User: How can a nanobody grip a site where greasy methionines and tyrosines lie among charged lysines and exposed backbone? The target is a TfoX N-terminal domain-containing protein from Roseivirga, possibly just one domain of it.

Target: MAATPPPEKNLKQFQYAVSLVPEMELKGKNMWYTSMNGNMYTYMGKEGVLGIRLGKEDYSAFRAKYKVGDLKSYGAVMREYVPLPQELFGDEPLLKKYMEMSHTYAKTLPPKPTKK

Starting nanobody: QVQLQESGGGLVQAGGSLRLSCAASGRTDSIIAMGWFRQAPGKEREFVATIIFIFGITYYTDSVKGRFTISRDNAKNTVYLQMNSLKPDDTAVYYCAAVVDFDKISDKPEDYAYWGQGTQVTVSS

Folding the sequences together gives this model.
């Protein structure tokens, strides 16, 4: 299965959103995601939808507020991820807040182990 | 712990095809990507291909693009390397390897946490 890149317009939106949080770093030319301690927490797939990982309470609140469904990648539901609606990219303070919430949640995730 | 076991190697004529399999067992829920490296006698182990499980993102070294396809059986912990249009230069021991850390997805052997024992592929002219 070969990866299809997100549309250029949506990649620019992702880059912009990441730039709002100085500690975040986009990784890889062919992989559009952020991670911390080996755990991914934001991702953009081929459909151009930015997904962010949130803790349980924030996940539920976001889905209720924006009435969004599941984020899927190759048919699999991305657990803990919410898809960001396009309206958020026009509201910089609110976009920044959600990116920061995801980054803060990522700090709580256990680091991935190395081979031992 | 993760264990990886390759199979499907063998002898094949140039221009032919071969399908390698890599079965993962143990703590397989920790694996985020699996890939293939190869090593010809007297040469360094070189990257061939990798697939990132949750997104289906694949990478290939340039010399195999268009000829090799890495894929995964979603219901199983098994990754395949379909090798078409084989050349004598593809002769090597092929190793399966796994990444468990999203910060270490790369084409470098040192970033792969687990390795199989290898399977020989020999392409005759």
């Amino acid at each position: 299965m070969a990866a299809t890149p997100p549309p250029e317009k949506n990649l620019k939106q992702f880059q912009y959103a990441v730039s709002l949080v100085p500690e975040m770093e986009l990784k890889g030319k062919n992989m559009w995601y952020t991670s911390m301690n080996g755990n991914m927490y934001t991702y953009m797939g081929k459909e151009g939808v930015l997904g962010i990982r949130l803790g349980k309470e924030d996940y539920s609140a976001f889905r209720a507020k924006y009435k969004v469904g599941d984020l899927k990648s190759y048919g699999a539901v991305m657990r803990e991820y919410v898809p960001l609606p396009q309206e958020l990219f026009g509201d910089e303070p609110l976009l920044k807040k959600y990116m920061e919430m995801s980054h803060t949640y990522a700090k709580t995730l256990p680091p991935k182990p190395t081979k031992k | 712990q993760v264990q990886l076991q390759e199979s499907g190697g063998g002898l094949v004529q140039a221009g032919g095809s071969l399908r390698l399999s890599c079965a993962a067992s143990g703590r397989t829920d920790s694996i985020i990507a699996m890939g293939w490296f190869r090593q010809a006698p007297g040469k360094e182990r070189e990257f061939v291909a990798t697939i990132i499980f949750i997104f289906g993102i694949t990478y290939y070294t340039d010399s195999v693009k268009g000829r090799f396809t890495i894929s995964r059986d979603n219901a199983k912990n098994t990754v395949y390397l379909q090798m078409n249009s084989l050349k004598p230069d593809d002769t090597a021991v092929y190793y399966c390897a796994a990444v468990v850390d999203f910060d270490k997805i790369s084409d470098k052997p040192e970033d792969y946490a687990y390795w199989g024992q290898g399977t020989q592929v020999t392409v005759s002219s």

Advisor: It has to cover nonpolar surface while giving any buried polar groups a partner. The starting design approaches with its CDR2 and CDR3 loops, and residues are numbered sequentially along each chain, not by an antibody scheme. All structures and changes in binding here are computed, and none is confirmed by measurement.

User: With that design as the template, what does Phe102Tyr + Ile105Tyr do?

Advisor: It is predicted to impair binding. In the template's CDR3, Phe102 rests against target Tyr33 and Met40 and hydrogen-bonds through its backbone to Tyr33 and Gly38, while Ile105 covers target Met31. The mutant has no reliable placement. Extra bulk and hydroxyls may fit these greasy spots poorly.

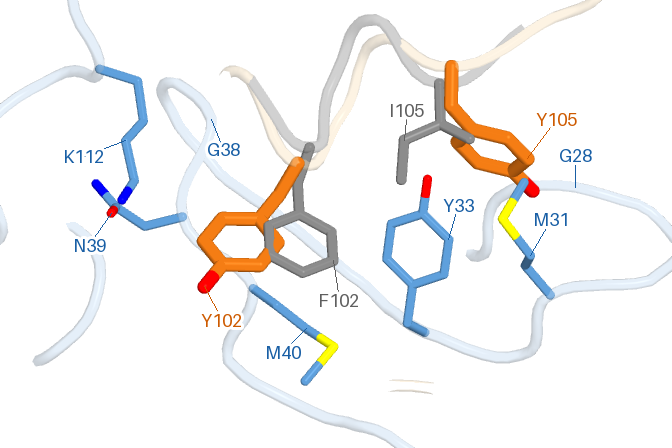
Phe102Tyr + Ile105Tyr near target Met31, Tyr33 and Met40, with old side chains gray, new ones orange and target residues blue. Dashes in these pictures mark polar contacts in a single prediction; the text follows the consensus of the predictions, so the two can differ.

User: What about Phe102Ser + Tyr114Ile?

Advisor: This pair is predicted to be harmful, and its binding mode is uncertain. Binder Tyr114, in CDR3, has no lasting contact to lose, so suspicion falls on serine, which is too small to cover target Tyr33 and Met40.

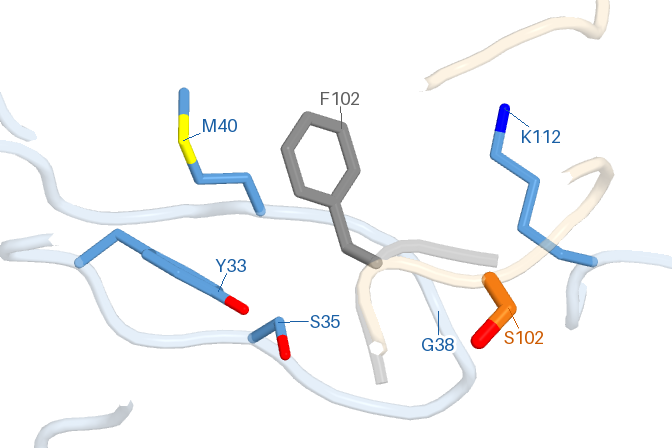
Phe102Ser beside target Tyr33, Gly38 and Met40.

User: And Ile52Trp + Tyr59Val, in CDR2?

Advisor: The mutant is predicted to impair binding. Binder Ile52 leans on target Met31, and Tyr59 grazes Asn30 and Met31. No trustworthy arrangement emerges afterward. Tryptophan may crowd the methionine, though the shrinkage at 59 could also matter.

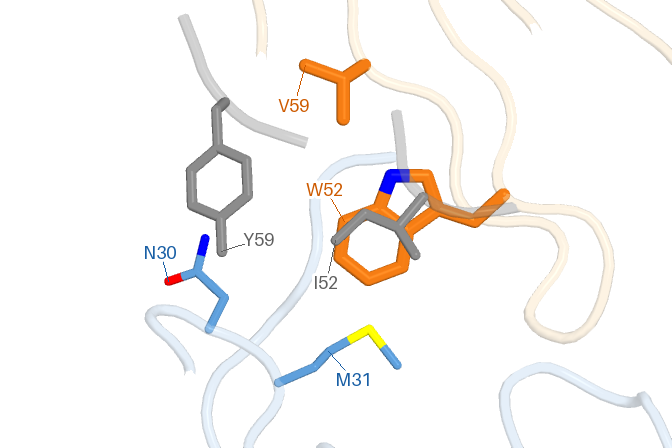
Ile52Trp + Tyr59Val by target Asn30 and Met31.

User: How does Ile52Leu + Thr58Asp fare?

Advisor: It too is predicted to be harmful. Leucine changes the branching against target Met31, and aspartate replaces a threonine that hydrogen-bonds to the backbone of target Met1. With the complex poorly defined, neither can be singled out.

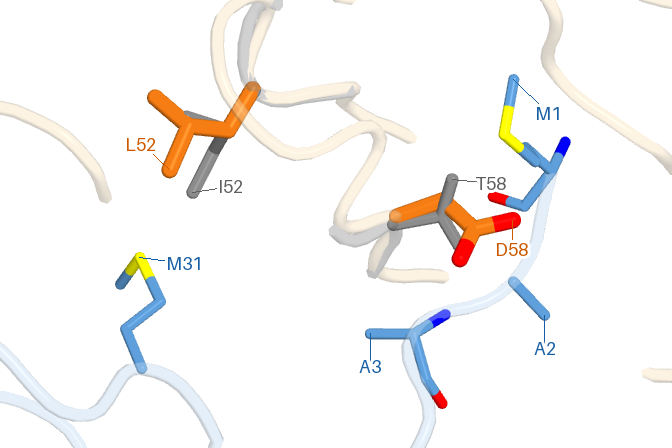
Ile52Leu + Thr58Asp near target Met1, Ala3 and Met31.

User: What happens with Gly56Ala + Asp101Leu?

Advisor: These mutations are predicted to impair binding. CDR2's Gly56 brushes target Met1, Ala3 and Tyr74, and CDR3's Asp101 lies against target Gly38 and Lys112. The mutant finds no convincing position. The loop may need glycine's flexibility, or leucine may be a poor neighbor for exposed backbone.

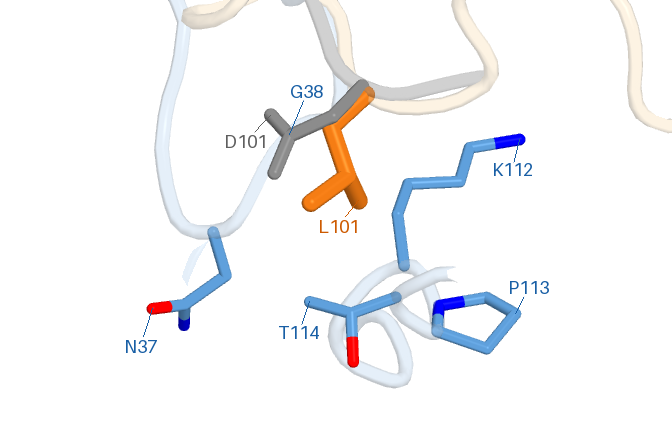
Asp101Leu among target Gly38, Lys112 and Pro113.

User: And Ile57Asn + Tyr114Gln?

Advisor: The combination is predicted to be harmful and cannot be placed with confidence. CDR2's Ile57 nestles against target Ala3 and Met31, which a polar amide probably covers less well. Binder Tyr114 has no regular partner, although it could support its own loop.

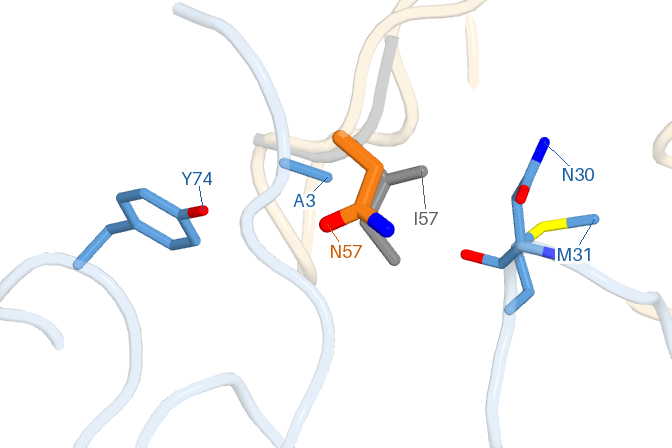
Ile57Asn beside target Ala3 and Met31.

User: What does Phe55Tyr + Phe102Arg give?

Advisor: It is predicted to impair binding, so the starting design remains the template. CDR2's Phe55 makes a backbone hydrogen bond to target Tyr74, whose fate is unclear in this ill-defined complex. Arginine would bring charge to the patch at target Tyr33 and Met40, a plausible penalty.

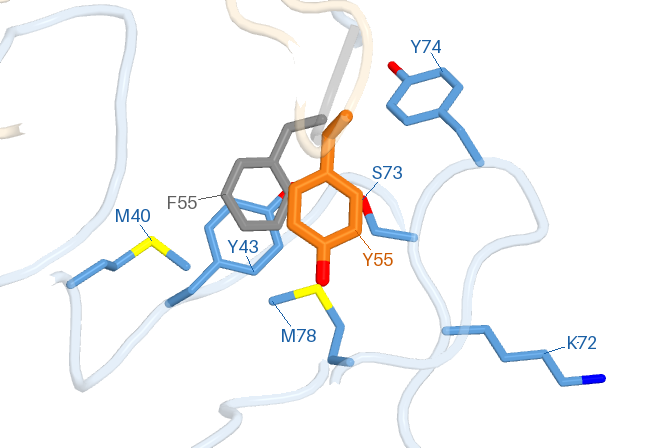
Phe55Tyr near target Tyr43, Tyr74 and Met78.

User: How about Val100Leu + Asp101Asn, in CDR3?

Advisor: This mutant is predicted to improve binding and becomes the template. Like valine, Leu100 only skims target Lys112 and Pro113, now also reaching Gly38. Asn101 stays against target Gly38 and Lys112 and adds a hydrogen bond to the Lys112 backbone. An amide can donate to a carbonyl where a carboxylate cannot, which may explain the gain, though the mutations are not separated. Binder Lys104 and Tyr114 also pick up contacts with target Thr114 and Lys116, respectively.

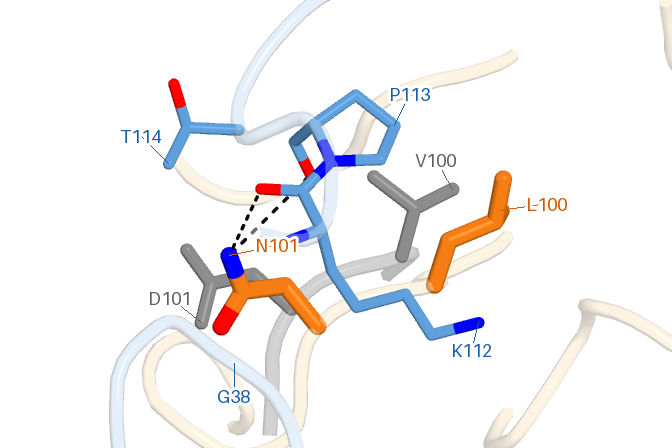
Val100Leu + Asp101Asn by target Gly38, Lys112 and Pro113.

User: From there, what does Asn101Tyr + Asp103Thr do?

Advisor: It is predicted to be very harmful, leaving no dependable model of the complex. CDR3's Asp103 forms a salt bridge with target Lys27 and hydrogen-bonds to Ser35 and the backbone of Asn37 and Gly38. Neutral threonine cannot make that salt bridge, and tyrosine is probably too large to copy Asn101's backbone bond.

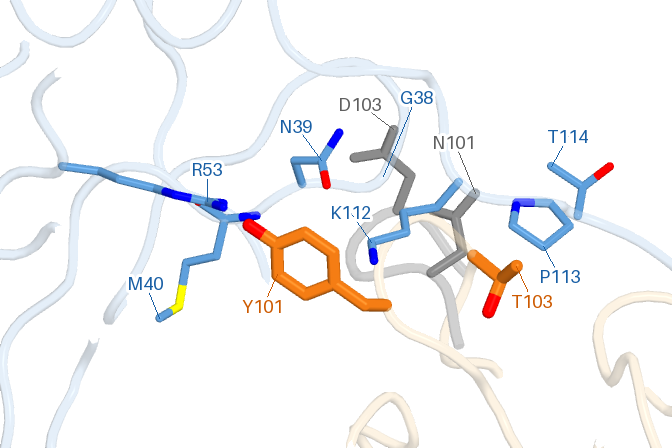
Asn101Tyr + Asp103Thr near target Gly38, Met40 and Lys112.

User: And Phe55Leu + Phe102Leu?

Advisor: Together they are predicted to impair binding severely. In this template Phe55 touches target Tyr33 and Tyr43 and keeps its backbone bond to Tyr74, while Phe102 covers Tyr33 and Met40. The mutant's placement is unresolved. Both leucines remain greasy, so the shape or area of at least one ring may matter.

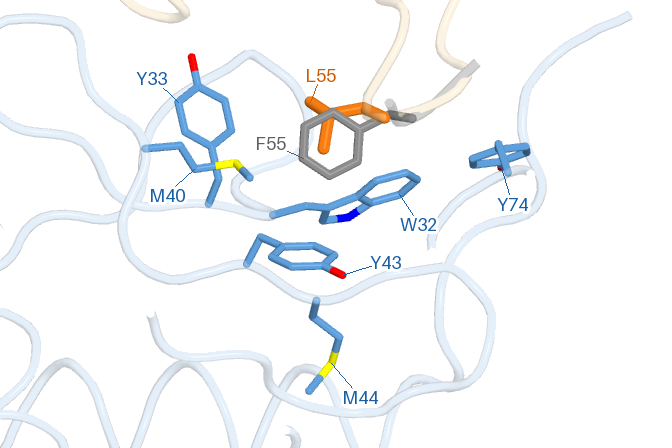
Phe55Leu beside target Tyr33, Tyr43 and Tyr74.

User: What about Ile54Ser + Gly56Arg?

Advisor: That pair is predicted to be strongly harmful, with no clear way to dock. CDR2's Ile54 contacts target Met40 and hydrogen-bonds through its backbone to Ser73. Serine gives up nonpolar surface, while arginine may crowd the spot where glycine just brushes target Ala3 and Tyr74.

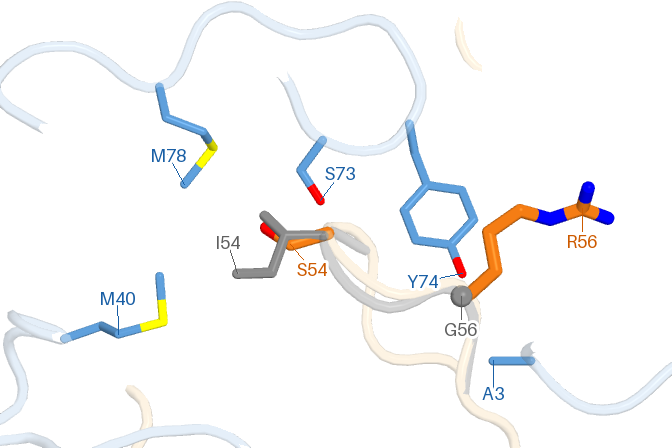
Ile54Ser + Gly56Arg near target Ala3, Met40, Ser73 and Tyr74.

User: How does Phe55Leu + Lys104Leu fare?

Advisor: It is predicted to improve binding greatly, and it takes over as the template. The nanobody shifts, and Leu55 settles against target Met31, Tyr43 and Met78, its backbone now bonding to Ser73 instead of Tyr74. In CDR3, Leu104 keeps lysine's contact with target Thr114 and adds Lys115, perhaps helped by losing a like charge. Binder Ile54 gives up target Met40 and its Ser73 bond but gains Tyr81, Ile57 trades target Asn30 for Tyr74, and Tyr59 reaches target Met1.

Phe55Leu also appeared alongside Phe102Leu, so either that partner caused the earlier loss or Leu55 needs Leu104.

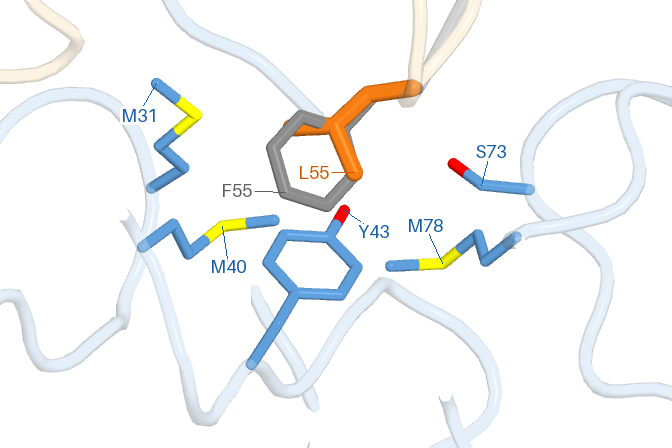
Phe55Leu among target Met31, Tyr43, Ser73 and Met78.

User: What does Leu55Phe + Asn101Asp do?

Advisor: Restoring these starting residues is predicted to be very harmful, and the complex becomes uncertain. A rigid ring may not fit Leu55's place among target Met31, Tyr43 and Met78. Aspartate also lacks the donor that Asn101 probably uses in its backbone bond, now to target Pro113.

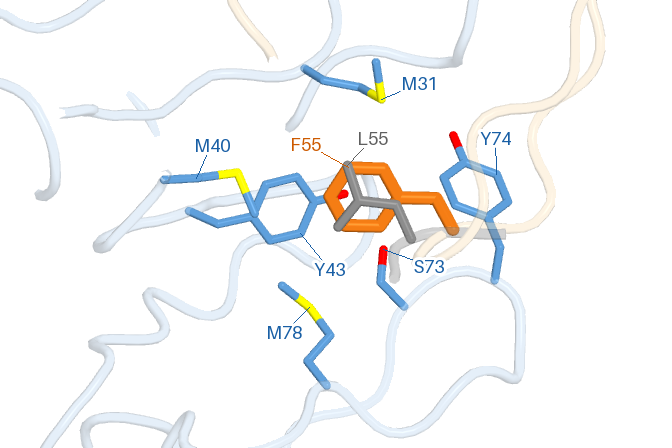
Leu55Phe among target Met31, Tyr43 and Met78.

User: And Ile32Val + Asp103Phe?

Advisor: The mutant is predicted to impair binding sharply and has no credible docking. CDR1's Ile32 merely grazes target Lys112. Asp103 is the likelier loss, since phenylalanine can replace neither its salt bridge to target Lys27 nor its hydrogen bonds to Tyr33 and Ser35.

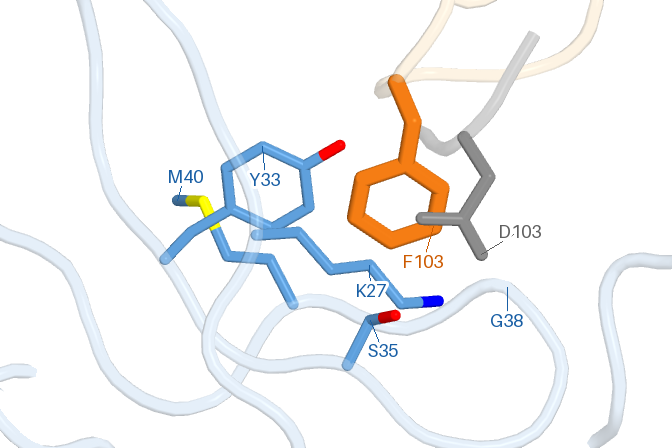
Asp103Phe facing target Lys27, Tyr33 and Ser35.

User: What about Tyr59Trp + Leu104Ile?

Advisor: This pair is predicted to be highly harmful. Tyr59 lies against target Met1, Ala2 and Asn30, whereas tryptophan touches Asn30 and Met31. Ile104 loses leucine's hold on target Thr114 and Lys115, perhaps because it branches closer to the backbone. Binder Ile54 also leaves target Met78 and Tyr81, and Leu55 loses its Ser73 bond. New hydrogen bonds from CDR3 to target Tyr33, Gly38 and Lys115 apparently do not compensate.

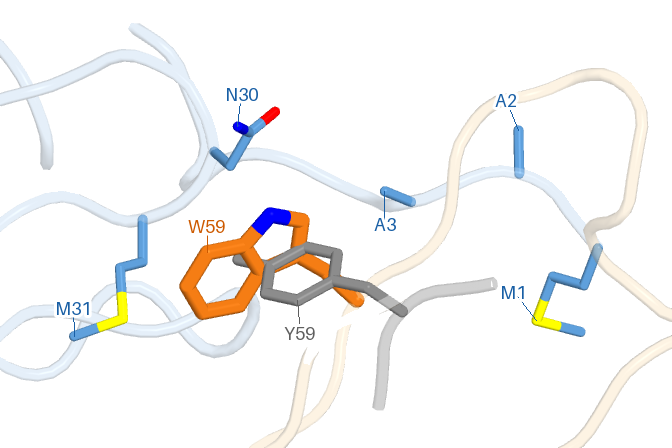
Tyr59Trp near target Met1, Ala2, Asn30 and Met31.

User: How does Leu55Tyr + Phe102Pro fare?

Advisor: It is predicted to impair binding heavily, with no well-defined complex. Tyrosine may overfill Leu55's niche. Proline removes the ring covering target Met31, Tyr33 and Met40, and its lack of a backbone NH could disrupt the pairing with target Gly38.

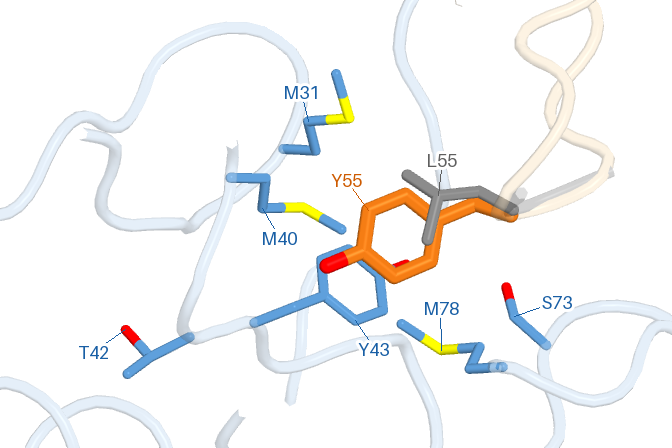
Leu55Tyr among target Met31, Tyr43 and Met78.

User: And Ile32Val + Pro109Glu?

Advisor: These mutations are predicted to be helpful and are carried forward. Val32 grazes target Lys112 just as isoleucine does, and CDR3 position 109 has no stable target contact either way, so their own contacts do not explain the gain. Binder Ser30 and Leu100 acquire backbone hydrogen bonds to target Lys112, suggesting a loop adjustment. Val32's presence here also points to Asp103Phe as the earlier problem.

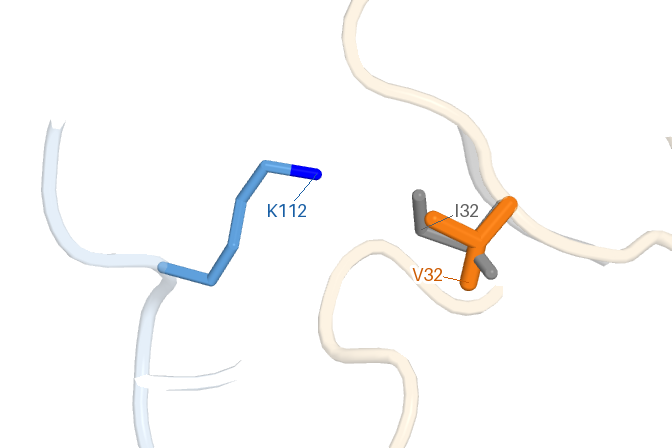
Ile32Val beside target Lys112.

User: Which design is best overall?

Advisor: That last mutant, carrying Ile32Val + Phe55Leu + Val100Leu + Asp101Asn + Lys104Leu + Pro109Glu. It is predicted to bind far better than the start, with a confidently modelled interface.

Final nanobody: QVQLQESGGGLVQAGGSLRLSCAASGRTDSIVAMGWFRQAPGKEREFVATIIFILGITYYTDSVKGRFTISRDNAKNTVYLQMNSLKPDDTAVYYCAAVLNFDLISDKEEDYAYWGQGTQVTVSS

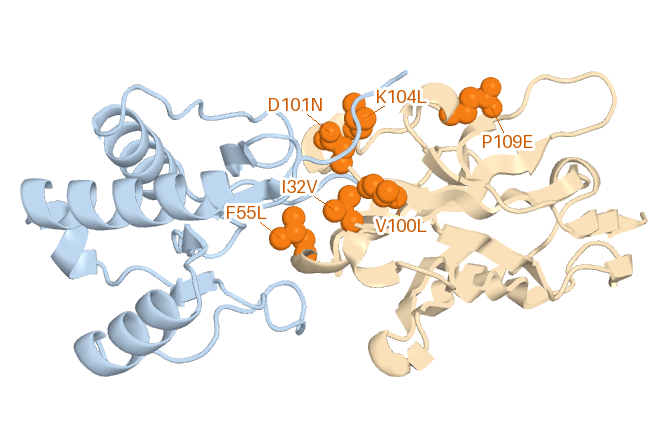
The whole final complex, with the target pale blue, the binder pale orange and side chains that differ from the start as orange spheres.

User: So what does this target want from a binder?

Advisor: The predictions favor a closely fitted nonpolar CDR2. Binder Ile52, Ile54, Leu55 and Ile57 together cover target Met31, Tyr43, Tyr74, Met78 and Tyr81, with Tyr59 against the target's N-terminus.

In CDR3 they favor phenylalanine at 102, over target Met31, Tyr33 and Met40, with its backbone paired to Gly38, and aspartate at 103 for target Lys27, Tyr33 and Ser35. Along the target's C-terminal stretch, from Lys112 to Thr114, they favor a small amide at binder position 101, leucines at 100 and 104, and backbone hydrogen bonds to Lys112.

Every mutation came paired, so single-position preferences remain inferences. On that basis, the predictions argue against replacing binder Phe102, Asp103 or Gly56, making Ile54 or Ile57 polar, or putting tryptophan at 52 or 59. Once Leu55 is in place, they also disfavor an aromatic ring there.